The target is bacterial thioredoxin: MAIEVTNDSFQETLGANDLVLVDFWAPWCGPCKAMLPRLEELSTKVEGKAVVAKCNVDESPAPAQQYGVRSIPTLILFKKGQAVEQWVGVQEVATLEEKILSHSA

The starting binder is an antibody Fv: VH: EVQLQESGPSLVKPSQTLSLTCSVTGDSFKYVYWNWIRKFPGNKLEYMGYIYYKDNTLYNPSLESRISITRDTSKNQYYLQLNSVTTEDTATYFCARESMDDNMDYWGQGTTLTVSS VL: QAVVTQESALTTSPGETVTLTCRSSTGAVTTLHQPNWVQEKPDHLFTGLIGGTTIRAPGVPARFSGSLIGDKAALTITGAQTEDEAIYFCALFYNQNYVFGGGTKLTVL

Predicted starting complex, target first:
């Protein structure tokens, strides 16, 4: 299950998990909504290897500001709290899964 | 058709506060960043900061002690205030719109401000 | 403290492919720096071209493309046209700020 991260929980989530994929989105963003069911599918496929998260940039703008997210959807993969991959626009589950597994030695 | 126009004084004395207005017409999309950028003599650009449609702001750290970006949505206007100016603040100042969902930039024509005693 | 470096000038001809580069003083440029490319034509006419390393803004001609080449961000113009004569700026993201390069003056002869 994709979890929701906020201004308050973002750093804690990165610190508690070796791999975290964060989807930056907003409710008014049509392409972002296309990613939501894909995040749920991905979350199932990478269970036990990575946390799949979503961050609403309108409700919790601080993480997006920190990482310069100016277009949505934007996805960032964090390994041990450090950003290691970024994608802009709608992404295929297979693409994201492949990169997550490549980082999960 | 989106149009942005900067306005304000063309001359300000050192130690005074610079105040500029960006007036926007033709814009029906609200999920945007309103950016301020300046171009120094010699073609150097400096990013100054933004205000987002939800009112949160982000400022260039080198300016953070002197800068304020605000807005009046009823007038569709966006404001830049820069305190304690010096001759090094002489530049052409631009406002620019950035849409978050389609990554599009529209820029104003710029307004040149000289800081001189 | 980061410095972003671009070629000061390049010359190309109509129909040629030209690549402009954007280098960071902090090391290799990655997608995490979110390279942006902006075009300036005479009389302060600025147009955003590329954001997020590769994403063309709406209305930008397909001959403009963004990429990472080696340790640098790159703007490639495939089949340059005379109207592409302009100054091109890149910007890289560091610690909640964009830092612009000095700009590349592209001449199309």
């Amino acid at each position: 299950m994709a979890i929701e991260v906020t201004n308050d929980s973002f750093q804690e989530t990165l610190g508690a998990n070796d791999l975290v994929l964060v989807d930056f989105w907003a409710p008014w963003c049509g392409p972002c909504k296309a990613m939501l069911p894909r995040l749920e599918e991905l979350s199932t496929k990478v269970e036990g290897k990575a946390v799949v998260a979503k961050c609403n940039v309108d409700e919790s703008p601080a993480p997006a500001q920190q990482y310069g997210v100016r277009s949505i959807p934007t996805l960032i993969l964090f390994k041990k709290g450090q950003a290691v991959e970024q994608w802009v626009g709608v992404q295929e589950v297979a693409t994201l899964e492949e990169k997550i597994l490549s980082h999960s030695a | 058709e989106v149009q942005l126009q900067e306005s304000g004084p063309s001359l300000v004395k050192p130690s005074q506060t610079l105040s500029l207005t960006c007036s926007v017409t033709g814009d029906s999309f609200k999920y945007v960043y309103w950016n301020w950028i300046r171009k120094f003599p010699g073609n150097k650009l400096e990013y100054m900061g933004y205000i987002y449609y939800k009112d949160n702001t982000l400022y260039n750290p080198s300016l953070e002690s002197r800068i304020s970006i605000t807005r009046d949505t009823s007038k569709n206007q966006y404001y830049l205030q820069l305190n304690s100016v010096t001759t090094e603040d002489t530049a052409t100042y631009f406002c620019a719109r950035e849409s978050m969902d389609d990554n599009m930039d529209y820029w104003g024509q710029g307004t040149t401000l000289t800081v001189s005693s | 403290q980061a410095v972003v470096t671009q070629e000061s000038a390049l010359t190309t001809s109509p129909g040629e492919t030209v690549t402009l580069t954007c280098r960071s003083s902090t090391g290799a440029v990655t997608t995490l720096h979110q390279p942006n490319w902006v075009q300036e034509k005479p009389d302060h006419l600025f147009t955003g071209l590329i954001g997020g390393t590769t994403i063309r803004a709406p209305g930008v001609p397909a001959r403009f493309s963004g990429s990472l080449i080696g340790d640098k961000a790159a703007l490639t113009i495939t089949g340059a046209q005379t109207e592409d004569e302009a100054i091109y700026f890149c910007a890289l993201f560091y610690n909640q700020n964009y830092v612009f390069g000095g700009g590349t003056k592209l001449t199309v002869l």

The site centres on the target loop holding Arg70, Ser71 and Ile72. The heavy chain surrounds Arg70 and reaches across to Trp28, Asp58, Pro61 and Gln65. The light chain covers Gln66 to Gly68 and the strand residues Ala83, Val84, Gln86 and Val88. Numbering is sequential along each chain, and binder residues are labelled heavy or light. All structures and binding effects here are computed, and none has been measured.

## Trial 1: heavy 58 and light 98

Heavy Leu58 to Ile is paired with light Tyr98 to Phe. The leucine, in CDR-H2, rests against target Gln65, and the tyrosine, in CDR-L3, against Arg70.

The pair scores far below the starting design and yields no reliable model of the complex. Moving a branch point and removing a hydroxyl look conservative, but one or both may disturb a close fit.

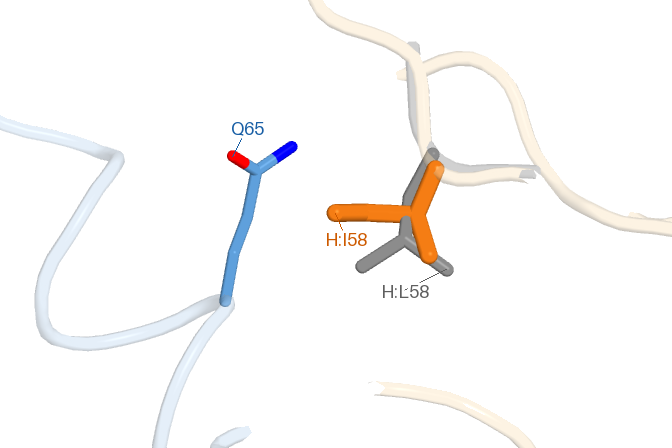
Heavy Leu58 to Ile near Gln65, laid onto the earlier pose, with the old side chain gray, the new one orange and the target blue. Throughout, dashed lines are the polar contacts of just the one model drawn; only those that persist from model to model count as bonds in the text.

## Trial 2: heavy 52 and 53

Heavy Tyr52 to Arg comes with heavy Tyr53 to Met, both in CDR-H2. Each tyrosine hydrogen-bonds to target Asp58, and Tyr53 also packs against it and bonds to Trp28.

This variant also scores far below the start, and its placement is uncertain. Two hydroxyls and two rings disappear together, so this trial alone cannot assign the cost.

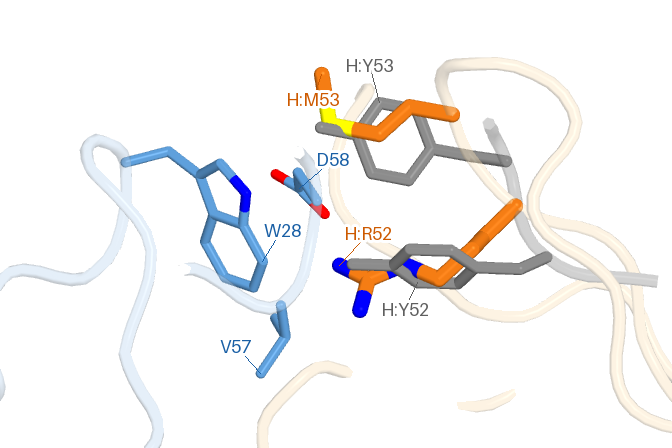
Heavy Tyr52 to Arg and Tyr53 to Met, with target Trp28, Val57 and Asp58.

## Trial 3: heavy 57 and light 93

The mutations are heavy Thr57 to Leu and light Phe93 to Leu. The threonine bonds to target Gln65 through its backbone, while the phenylalanine, in CDR-L3, lies across Gln66, Tyr67 and Gly68.

The result scores far below the start, with no trustworthy pose. Leucine may cover that stretch less well than a flat ring, though the heavy mutation could also be responsible.

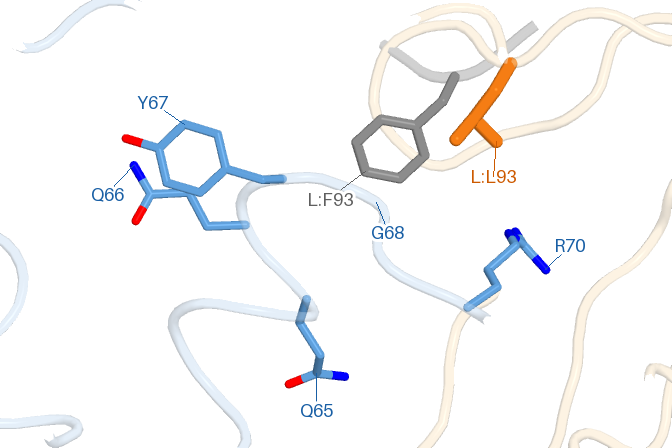
Light Phe93 to Leu, with target Gln65 to Gly68 and Arg70.

## Trial 4: heavy 56 and light 93

Heavy Asn56 to Tyr joins light Phe93 to Gln. The asparagine, in CDR-H2, touches target Pro61, and the phenylalanine covers Gln66 to Gly68.

The combination scores below the start, and its binding mode is unresolved. Both replacements of light Phe93 are consistent with a need for its ring, but neither isolates the effect.

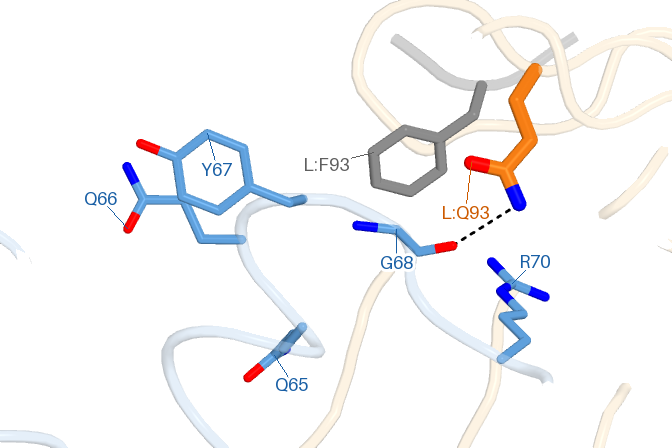
Light Phe93 to Gln, with target Gln65 to Gly68 and Arg70.

## Trial 5: heavy 52

Heavy Tyr52 to Arg is now made alone, replacing a hydrogen-bond partner of target Asp58.

It scores above the start and becomes the running best. Heavy Arg52 forms a salt bridge with Asp58. Heavy Lys54 gains another with Glu59, and heavy Tyr33 and Asn56 bond to the backbones of Arg70 and Asp58, respectively. Heavy Tyr53 loses its bond to Asp58, and the light chain gives up some packing on Val84 and Gln86.

Positive charge probably suits this acidic loop. The result also points to heavy Tyr53 to Met as the liability in trial 2, at least alongside the arginine.

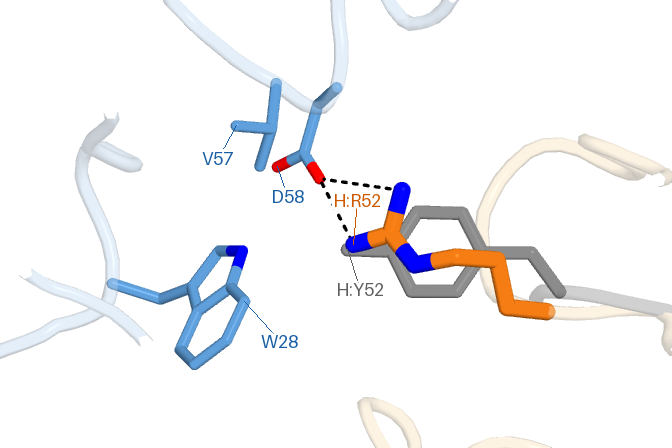
Heavy Tyr52 to Arg, with target Trp28, Val57 and Asp58.

## Trial 6: heavy 29 and light 98

Heavy Phe29 to Val, in CDR-H1, accompanies light Tyr98 to His. In the running best, these residues pack against target Trp28 and Arg70, respectively.

The variant scores far below that design and has no dependable pose. Lost aromatic surface is a plausible cause at either site. Light Tyr98 has now been replaced in two lower-scoring pairs, which is suggestive but not conclusive.

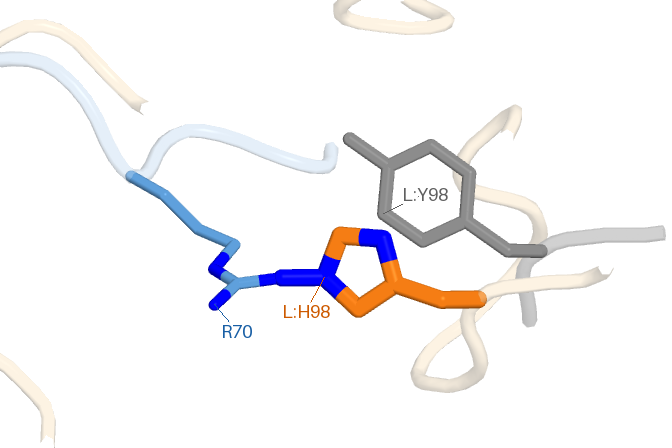
Light Tyr98 to His beside target Arg70.

## Trial 7: light 32

Light Leu32 to Ser changes a CDR-L1 residue that sits against target Ala83 and Gln86.

This single mutation scores far below the running best, leaving the complex poorly defined. Serine is short and polar, so it probably cannot replace the leucine's nonpolar contact with the strand.

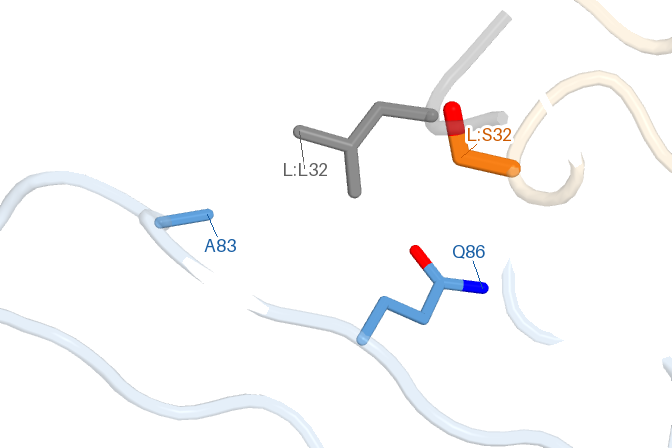
Light Leu32 to Ser, with target Ala83 and Gln86.

## Trial 8: light 32 and 95

Light Leu32 to Asp is combined with light Asn95 to Arg. The leucine contacts target Ala83 and Gln86, whereas the asparagine, in CDR-L3, only grazes Gln66.

Together they score far below the running best, and no convincing pose emerges. Aspartate, like serine, removes hydrophobic bulk, which could explain both results, although the arginine's share is unknown.

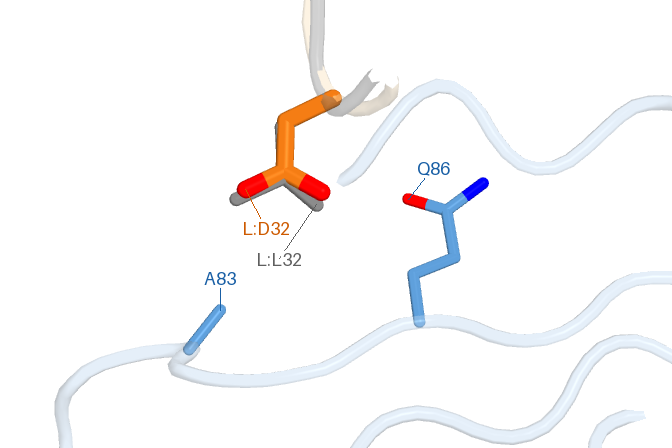
Light Leu32 to Asp, laid onto the earlier pose, with target Ala83 and Gln86.

## Trial 9: heavy 100 and light 96

Heavy Met100 to Tyr comes with light Gln96 to Lys. The methionine, in CDR-H3, packs against target Trp28 and Ile72 and bonds through its backbone to Ser71. The glutamine just brushes Gln65 and Gln66.

The pair scores above the running best, and both mutations are carried forward. Heavy Tyr100 keeps the packing and makes a backbone-to-backbone bond with Ile72, while light Lys96 stays peripheral. Heavy Tyr47 adds packing on Arg70, and the backbone of light Thr31 bonds to Gln86. A ring may fill the hydrophobic patch better than methionine, but the two mutations cannot be credited separately.

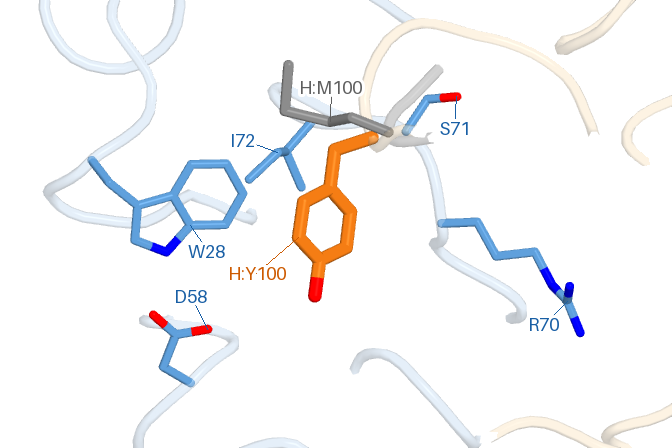
Heavy Met100 to Tyr, with target Trp28, Asp58 and Arg70 to Ile72.

## Trial 10: heavy 56

Heavy Asn56 to Tyr is tried by itself, at the contact with target Pro61.

It scores far below the running best, with no reliable placement on the target. The larger side chain may fit poorly here, and it could have contributed to the drop in trial 4.

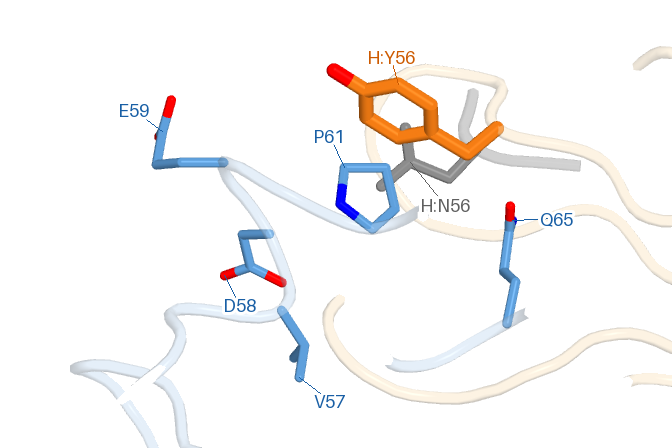
Heavy Asn56 to Tyr, laid onto the earlier pose, with target Val57 to Glu59, Pro61 and Gln65.

## Trial 11: heavy 31

Heavy Tyr31 to Arg replaces a CDR-H1 ring that packs against target Trp28.

The mutant scores below the running best. Arginine still reaches Trp28, and heavy Asn56 gains a bond to Gln65, but light Thr31 loses its bond to Gln86. A flexible, charged side chain may be a poorer partner for this tryptophan than a rigid ring.

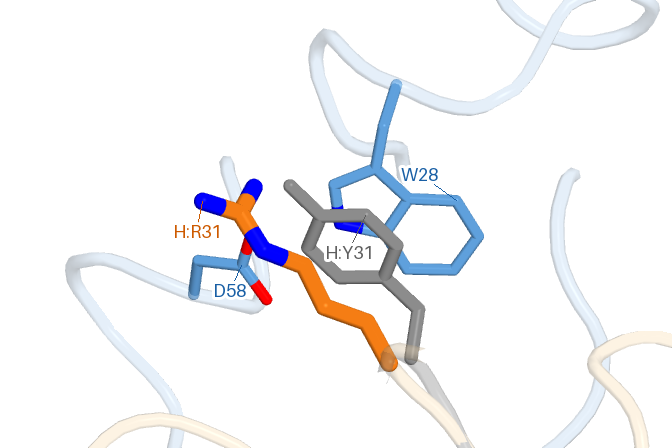
Heavy Tyr31 to Arg, with target Trp28 and Asp58.

## Trial 12: heavy 100

Heavy Tyr100 to Arg alters the residue that packs on target Trp28 and Ile72 and pairs with the Ile72 backbone.

The change scores below the running best. Arginine makes no lasting target contact. Also lost are heavy Tyr47's packing on Arg70, heavy Tyr50's bond to Gln65 and heavy Arg52's bond to the Val57 backbone. Methionine and tyrosine both engage this patch, suggesting that it prefers a large, uncharged side chain.

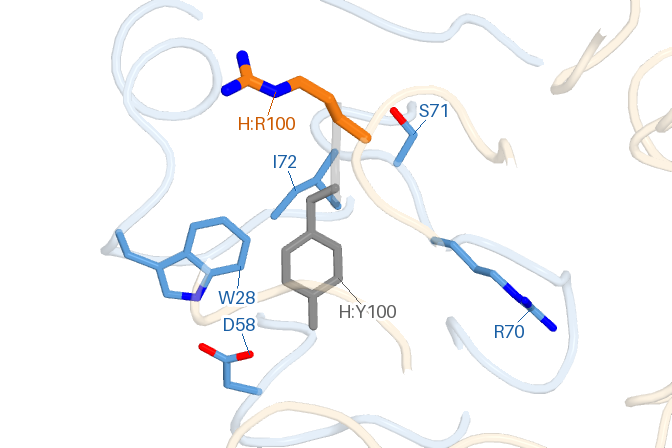
Heavy Tyr100 to Arg, with target Trp28, Asp58 and Arg70 to Ile72.

## Trial 13: heavy 33

Heavy Tyr33 to Phe removes a hydroxyl in CDR-H1. The tyrosine packs against target Arg70 and hydrogen-bonds to its backbone.

This design scores above the running best and takes its place. Phenylalanine keeps the packing without the bond, and heavy Tyr47 no longer packs on Arg70. These contacts do not explain the gain. One possibility is that burying the hydroxyl costs more than its bond returns.

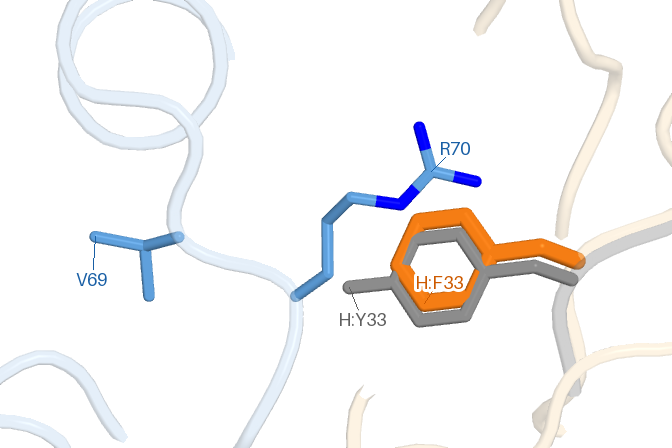
Heavy Tyr33 to Phe, with target Val69 and Arg70.

## Trial 14: heavy 56

Heavy Asn56 to Tyr is tested with heavy Phe33 in place. The asparagine still touches target Pro61.

The variant scores far below the running best. Tyrosine packs on Pro61 and bonds to the Asp58 backbone. Across the interface, light Leu32 loses contact with Ile76, and light Gln34 trades a bond to Gln86 for one to the Gly68 backbone. The bulkier residue may shift the whole Fv, offsetting its local gain.

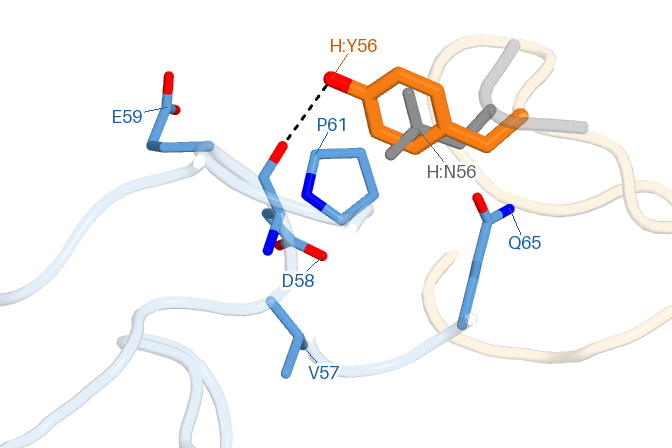
Heavy Asn56 to Tyr, with target Val57 to Glu59, Pro61 and Gln65.

## Trial 15: heavy 31

Heavy Tyr31 to Arg is also made on the Phe33 background, where the tyrosine packs against target Trp28.

It scores far below the running best. Arginine retains the Trp28 contact, while light Gln34 loses its bond to the Tyr67 backbone. That hardly accounts for so large a drop, but both arginine trials suggest that the ring fits better.

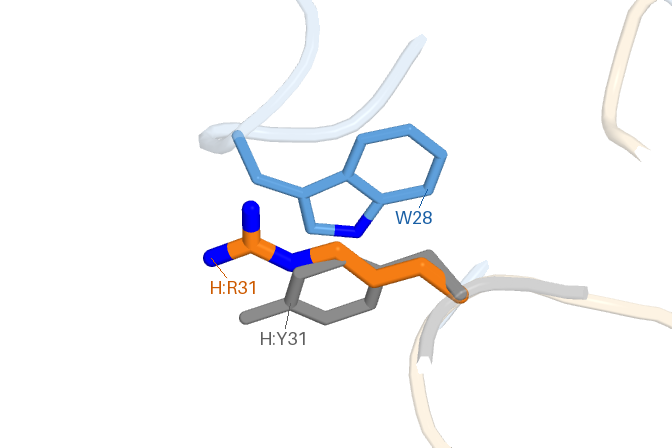
Heavy Tyr31 to Arg beside target Trp28.

## What the predictions favor

The best design overall comes from trial 13 and carries heavy Tyr33 to Phe, Tyr52 to Arg and Met100 to Tyr, plus light Gln96 to Lys. It scores far above the start, and its interface is modelled with confidence.

Its sequence is: VH: EVQLQESGPSLVKPSQTLSLTCSVTGDSFKYVFWNWIRKFPGNKLEYMGYIRYKDNTLYNPSLESRISITRDTSKNQYYLQLNSVTTEDTATYFCARESYDDNMDYWGQGTTLTVSS VL: QAVVTQESALTTSPGETVTLTCRSSTGAVTTLHQPNWVQEKPDHLFTGLIGGTTIRAPGVPARFSGSLIGDKAALTITGAQTEDEAIYFCALFYNKNYVFGGGTKLTVL

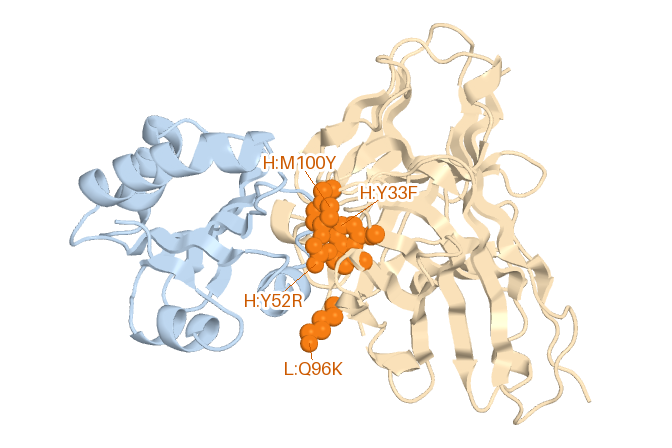
The final complex, with the target pale blue, the binder pale orange and the changed side chains as orange spheres.

Target Arg70 is the hub of the predicted interface. Heavy Glu98 supplies the opposite charge, heavy Asn35 and Tyr47 provide hydrogen bonds, and heavy Asp102 pairs with its backbone. The rings of heavy Phe33, heavy Tyr50 and light Tyr98 pack against it, and heavy 33 does better without a hydroxyl.

The predictions favor positive charge facing target Asp58 and Glu59, supplied by heavy Arg52 and Lys54, with heavy Tyr53 retained. They favor a ring at heavy 31 against Trp28, a large uncharged residue at heavy 100 against Trp28 and Ile72, and hydrophobic leucine at light 32 against Ile76, Ala83 and Gln86. Keeping light Phe93 and Tyr98 also looks prudent, though that evidence comes only from paired mutations.

The changes to avoid, on these predictions, are arginine at heavy 31 or 100, a small polar residue at light 32, and tyrosine in place of the compact heavy Asn56 beside target Pro61.